The target was the bacterial regulatory protein MunI.

Target sequence: MIKKHANLIRLGNQIRDIRTSKGFSQEGLAAAATLGRTYMGRVERGEQNISIQNLIKIAFVLNVDVGDLIPPLSALENPIQ

Starting nanobody binder, numbered sequentially along its chain: QVQLVESGGGLVQAGGSLRLSCAASGSVSSIGYLGWYRQAPGKERELVAAIIIVIDATYYADSVKGRFTISRDNAKNTVYLQMNSLKPEDTAVYYCAAGGAGAMYFYWGQGTQVTVSS

Predicted structure:
Amino acid sequence: MIKKHANLIRLGNQIRDIRTSKGFSQEGLAAAATLGRTYMGRVERGEQNISIQNLIKIAFVLNVDVGDLIPPLSALENPIQ
Amino acid sequence: QVQLVESGGGLVQAGGSLRLSCAASGSVSSIGYLGWYRQAPGKERELVAAIIIVIDATYYADSVKGRFTISRDNAKNTVYLQMNSLKPEDTAVYYCAAGGAGAMYFYWGQGTQVTVSS
């Protein structure tokens, strides 16, 4: 297993935290962002390397800047080997 | 710098209707999100309905779909919640929330009590 999944878990956690703070269900966010139900679940669990276009869809539904969905650098692992 | 004032709450019999209003004032030109939340005693605040202005979309919690309608009057900077077929489970303090486009923080109103008697 390679460590690059740790950053996807951290991204997924931040997306989930913002979603829940605004009161959206996972299913409701997926529907509003025109994303698959299973796909949204994989994103929040860090099992999906989300495309930037799909991240932008999430940001529009949650009414946040795209950068707000991304953890600060200090919370990420350096993926450069 | 947005102030929100809710009105329209009260006591109503089950099956009845109420219309909540939320008047926004202050720096209202950049609002990107309008929402109605509710909090029953001993429970966490929950999202009831929202307007996501930038994508012109509405969101409803499953518990209120088909019974509640969120709307707004852009000329008056007012958001409404039409609540039909009210149930005792809808009893809560209802809060209006507004967020600037792309802003993480909400402005909140003081709340208006809705009580649905059986």

Nothing was measured experimentally, so every structure and outcome here is a computed prediction.

The first variant changed binder Gly99, in CDR3, to Glu. The glycine had only grazed target Asn63. With this mutation, the binder was predicted to bind less tightly, and the starting design remained the running best. No reliable pose emerged, so the cause was unclear, but an acid apparently gained nothing overall from the nearby target Lys22.

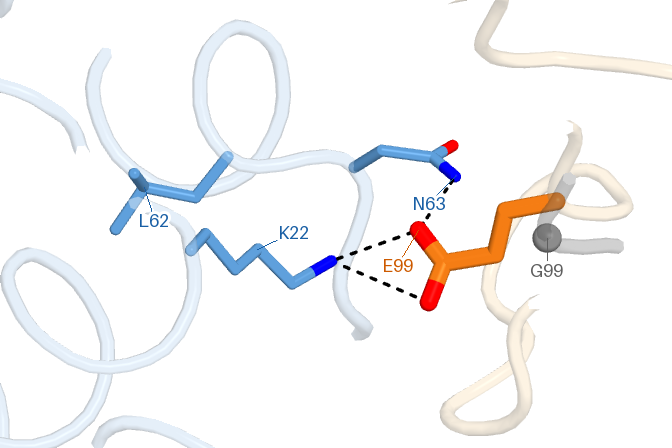
Gly99 to Glu near target Lys22, Leu62 and Asn63, with the old side chain gray, the new one orange and target residues blue. Dashes in these pictures mark polar contacts in a single prediction; the discussion ignores those that don't recur across predictions.

Binder Phe106 to Asp replaced a CDR3 ring that rested against target Lys22. Predicted affinity was compromised, and the mutation was dropped. The complex could not be modelled confidently. Packing along the lysine's hydrocarbon stem probably mattered more than offering it an opposite charge.

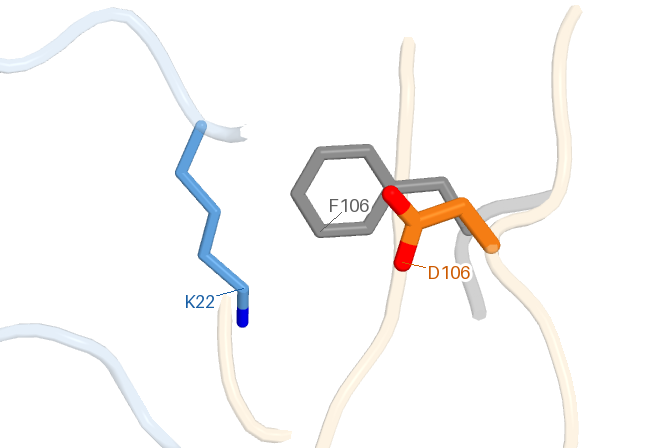
Phe106 to Asp, overlaid on the earlier pose, with target Lys22.

In CDR2, binder Tyr59 to Lys replaced a residue that lay against target Phe24 and Gly28 and hydrogen-bonded to the Ser25 backbone. In the prediction, this seemed to hurt binding badly, and it was discarded. The binder's placement became uncertain, plausibly because a flexible, charged chain could not replace a flat ring tipped with a hydroxyl.

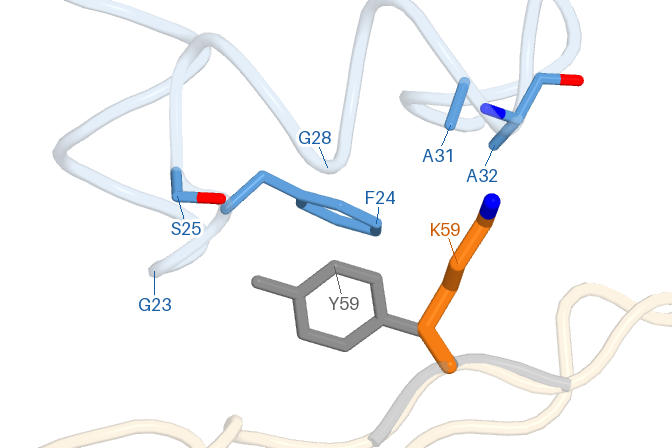
Tyr59 to Lys, overlaid on the earlier pose, with target Phe24, Ser25, Gly28 and their neighbours.

The next variant combined binder Gly32 to Leu and Tyr33 to Ile in CDR1 with Ile52 to Trp in CDR2. Gly32 had brushed target Asn63, Tyr33 had contacted target Phe24 and Asn63, and Ile52 had met target Phe24 and Val61. The set was computed to be strongly affinity-reducing and was rejected. No dependable pose remained. Reshaping two residues around target Phe24 may have spoiled the fit, though no single mutation could be blamed.

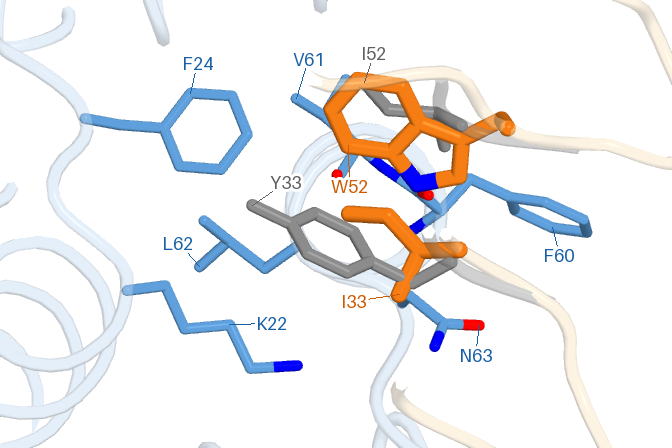
Ile52 to Trp and Tyr33 to Ile, overlaid on the earlier pose, with target residues including Phe24, Val61 and Asn63.

Binder Gly32 to Leu was then combined with Tyr33 to Gly and Tyr59 to Leu. The glycine had sat beside target Asn63, and both tyrosines against target Phe24. In terms of predicted binding, this was a large step backward from the running best, which stood. The pose was unresolved, and losing both rings likely stripped much of the packing from target Phe24.

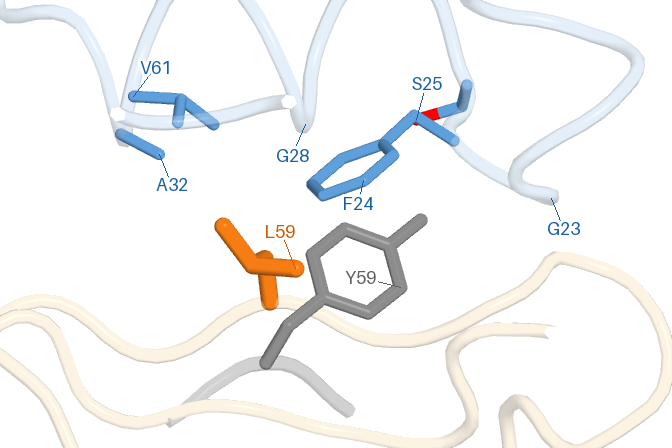
Tyr59 to Leu with target Phe24, Ser25, Gly28 and surrounding residues.

Binder Ala101 to Tyr enlarged a CDR3 residue that scarcely reached target Asn63. The binder's modelled hold was stronger, and this variant became the running best. The tyrosine only skimmed target Phe60 and Asn63, so the contacts did not readily explain the gain.

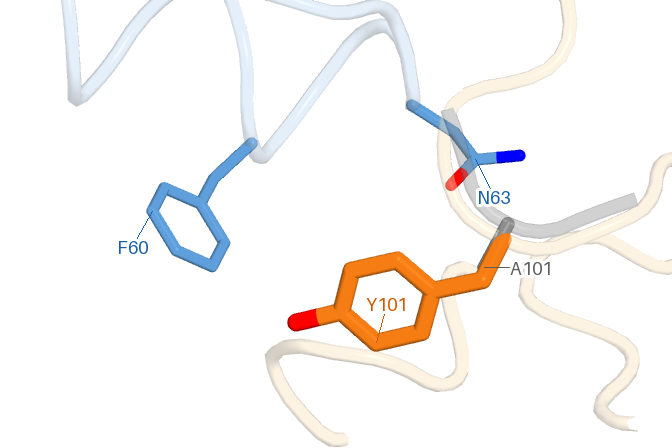
Ala101 to Tyr with target Phe60 and Asn63.

Binder Gly99, still at the edge of target Asn63, was next changed to Leu. The binder was predicted to bind far less tightly, so glycine stayed. No trustworthy pose was found. A branched, nonpolar side chain may have been ill suited to the polar surroundings of target Lys22 and Asn63.

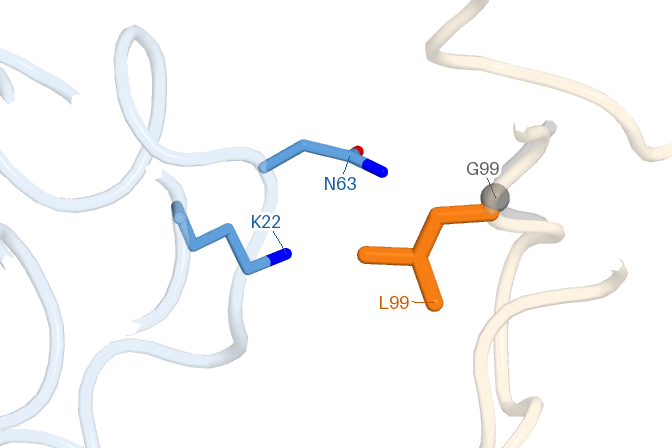
Gly99 to Leu, overlaid on the earlier pose, with target Lys22 and Asn63.

Binder Val54 to Thr, Gly99 to Gln and Gly100 to Leu came together. Val54, in CDR2, had leaned on target Phe60, while Gly99 grazed target Asn63 and the backbone of Gly100 hydrogen-bonded to it. Predicted affinity improved, and all three joined Tyr101 in the running best. Thr54 hydrogen-bonded to the target's Phe60 backbone and packed against Phe60 and Asn63, Gln99 hydrogen-bonded to target Lys22, and Leu100 kept the backbone bond. The added polar contacts probably helped, but their contributions were not separated.

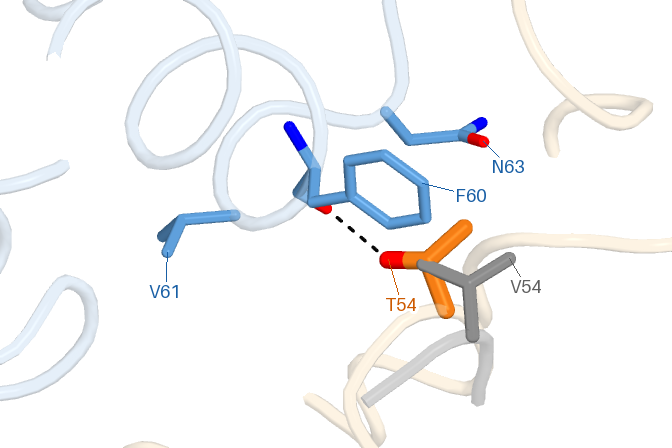
Val54 to Thr with target Phe60, Val61 and Asn63.

Binder Tyr59 to Glu and Phe106 to Ile replaced two rings, the first at target Phe24, Ser25 and Gly28, the second at target Lys22. The pair seemed to hurt computed binding severely and was dropped. Glu59 only brushed target Phe24 and Gly28, without the hydrogen bond, and Ile106 made no lasting contact. Both replacements probably lacked the reach and broad face of an aromatic residue.

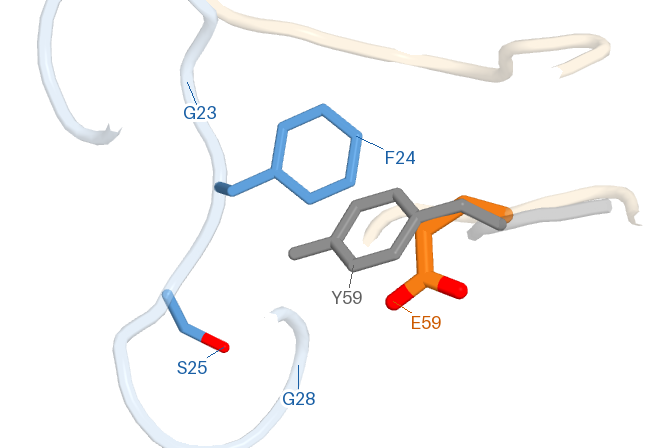
Tyr59 to Glu with target Gly23, Phe24, Ser25 and Gly28.

Binder Tyr33 to Phe removed the hydroxyl from a ring then touching target Lys22, Phe24 and Asn63. The mutation was predicted to be affinity-neutral and was not adopted. Phe33 kept the latter two contacts, while binder Ile55 lost its packing against target Val61. The ring, rather than its hydroxyl, seemed to do the work.

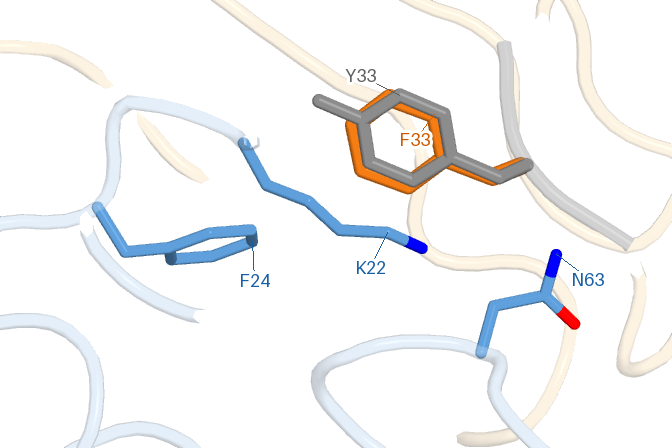
Tyr33 to Phe with target Lys22, Phe24 and Asn63.

Another variant changed binder Gly32 to Arg, Gln99 to Ser and Tyr101 to Ser. Gln99 had hydrogen-bonded to target Lys22, and the others had lightly touched target Asn63. For predicted binding, this was a step backward, and the running best stood. Ser99 bonded to target Asn63 instead, while Arg32 and Ser101 remained peripheral. Binder Ala103 gained a backbone hydrogen bond to target Lys22, and binder Tyr33 lost its packing against target Asn63. Either the switch of partner at position 99 or the removal of Tyr101 could have contributed, as could the arginine.

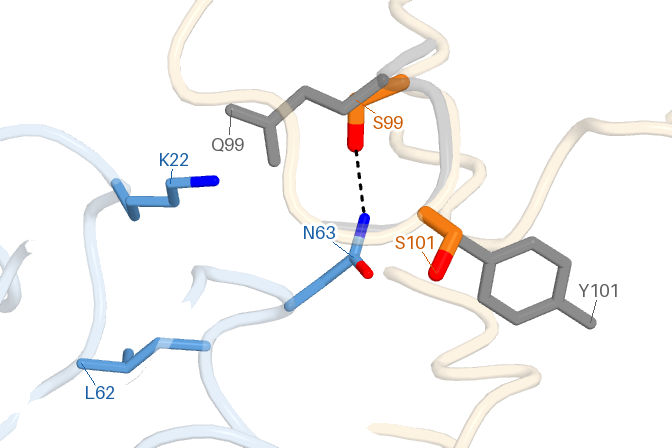
Gln99 to Ser and Tyr101 to Ser with target Lys22, Leu62 and Asn63.

Binder Ala57 to Leu, at a CDR2 position with no consistent target contact, was paired with Gln99 to Asn, which shortened the partner of target Lys22. The modelled hold was stronger, and both mutations entered the running best. Leu57 reached target Ala32, and Asn99 kept the hydrogen bond. Elsewhere, binder Ile52 lost its packing against target Phe24, binder Thr54 lost its bond and packing with target Phe60, and binder Asp62 approached the similarly charged target Glu27. The new hydrophobic contact or the less flexible amide may have outweighed these apparent costs.

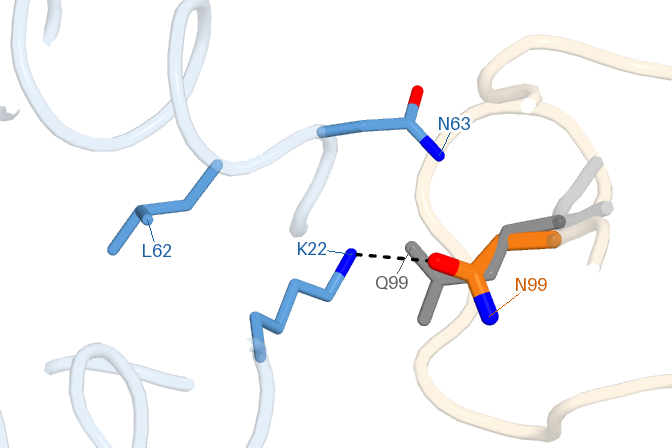
Gln99 to Asn with target Lys22, Leu62 and Asn63.

Binder Phe106 to Leu exchanged the ring on target Lys22 for an aliphatic group. The binder was expected to bind less tightly, so phenylalanine stayed. Leu106 found no stable contact, although binder Tyr33 now touched that lysine. Hydrophobicity alone was apparently insufficient here.

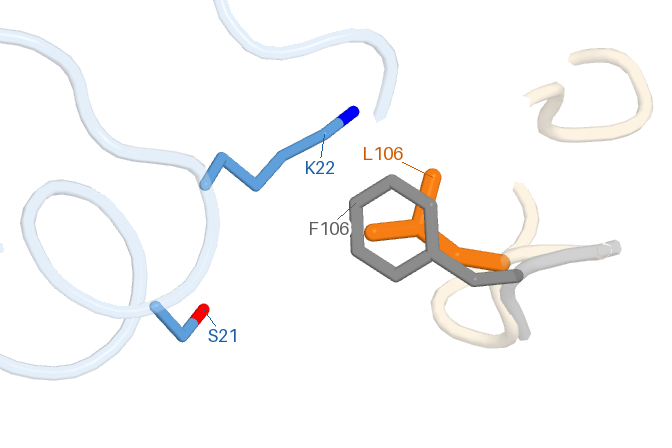
Phe106 to Leu with target Ser21 and Lys22.

Binder Ser30 to Arg and Tyr33 to Phe in CDR1 accompanied Ala103 to Ser in CDR3. Ser30 had no regular partner, Tyr33 lay against target Phe24 and Asn63, and Ala103 skimmed target Lys22 and Asn63. Predicted affinity was essentially unaltered, and none was kept. Their contacts were also unchanged, suggesting that the ring sufficed and the two fringe positions tolerated polar replacements.

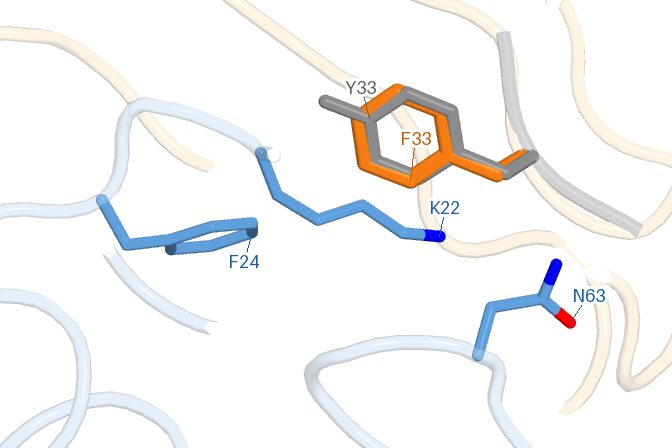
Tyr33 to Phe with target Lys22, Phe24 and Asn63.

Binder Ala103, in glancing contact with target Lys22 and Asn63, was then changed to Ser alone. This seemed not to matter for predicted binding, and alanine remained. Ser103 touched the same residues just as lightly, its hydroxyl apparently finding no target partner. Binder Asp62 was no longer close to target Glu27, without evident benefit.

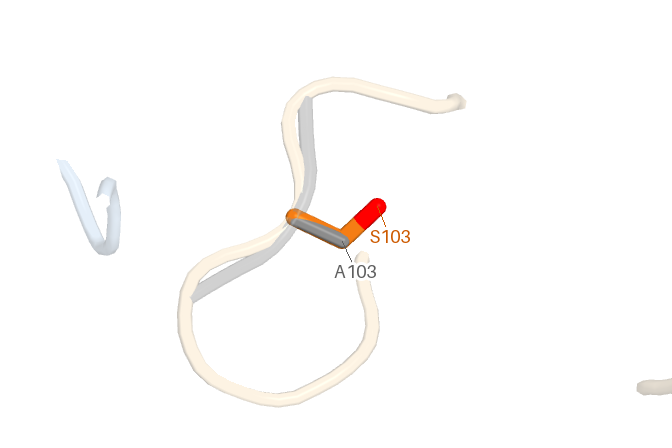
Ala103 to Ser, with no target residue near enough to draw.

Binder Leu100 to Asp altered a residue whose backbone hydrogen-bonded to target Asn63. It was computed to be sharply affinity-reducing and was rejected. The binder could not be placed with confidence. Since glycine and leucine had both supported that bond, the charged side chain may have disturbed the CDR3 loop or been costly to withdraw from water.

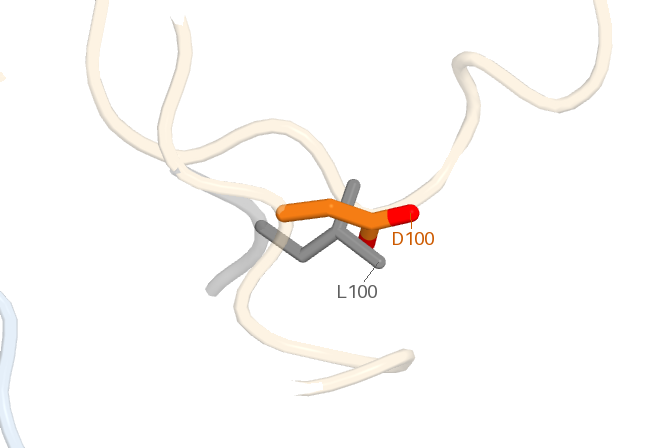
Leu100 to Asp, overlaid on the earlier pose, with no target residue near enough to draw.

Binder Thr54 to Leu, Ala103 to Ser and Met104 to Leu were tried together. Thr54 had grazed target Phe60 and Asn63, Ala103 had brushed target Lys22 and Asn63, and Met104 had nestled against target Ile18, Val64 and Asp68. In predicted binding, this was neither a gain nor a loss, and the running best stood. Leu54 packed against target Phe60, Ser103 stayed marginal, and Leu104 retained only target Val64. Packing gained in one place may have offset packing lost in another.

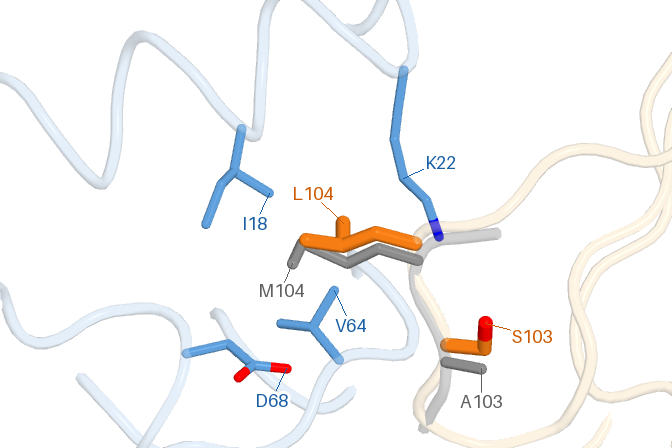
Met104 to Leu and Ala103 to Ser with target Ile18, Lys22, Val64 and Asp68.

The best design overall carried Val54 to Thr, Ala57 to Leu, Gly99 to Asn, Gly100 to Leu and Ala101 to Tyr. It had a confidently modelled interface and was predicted to bind far better than the start.

Final sequence: QVQLVESGGGLVQAGGSLRLSCAASGSVSSIGYLGWYRQAPGKERELVAAIIITIDLTYYADSVKGRFTISRDNAKNTVYLQMNSLKPEDTAVYYCAANLYGAMYFYWGQGTQVTVSS

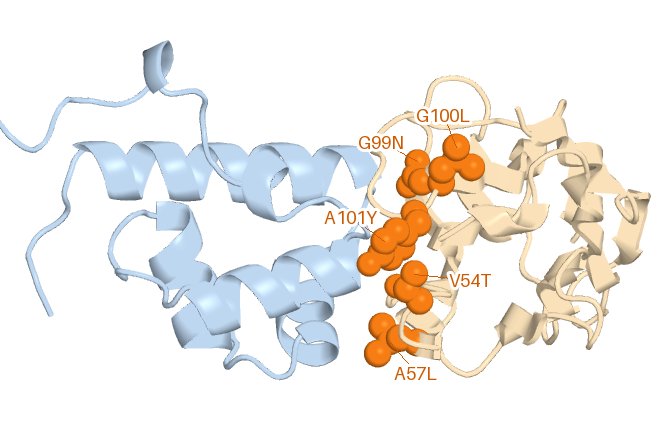
The final complex, with the target pale blue, the binder pale orange and side chains that differ from the start as orange spheres.

Against this target, the predictions favored aromatic rings at binder positions 33, 59 and 106: Tyr or Phe at 33 against target Phe24 and Asn63, Tyr at 59 over target Phe24 and Gly28 with a hydrogen bond to Ser25, and Phe at 106 along target Lys22. They also favored Tyr at binder position 101 and, within combined mutations, a neutral amide at 99 facing target Lys22 and Leu at 57 reaching target Ala32.

The favored interface preserved backbone hydrogen bonds from binder positions 100 and 102 to target Asn63, and a hydrophobic residue at 104 against target Val64. Binder Tyr37, Leu47 and Ile55 also made contacts but were never varied. The predictions argued against replacing the rings with nonaromatic residues, placing acids at binder positions 59, 99, 100 or 106, or putting Leu at 99.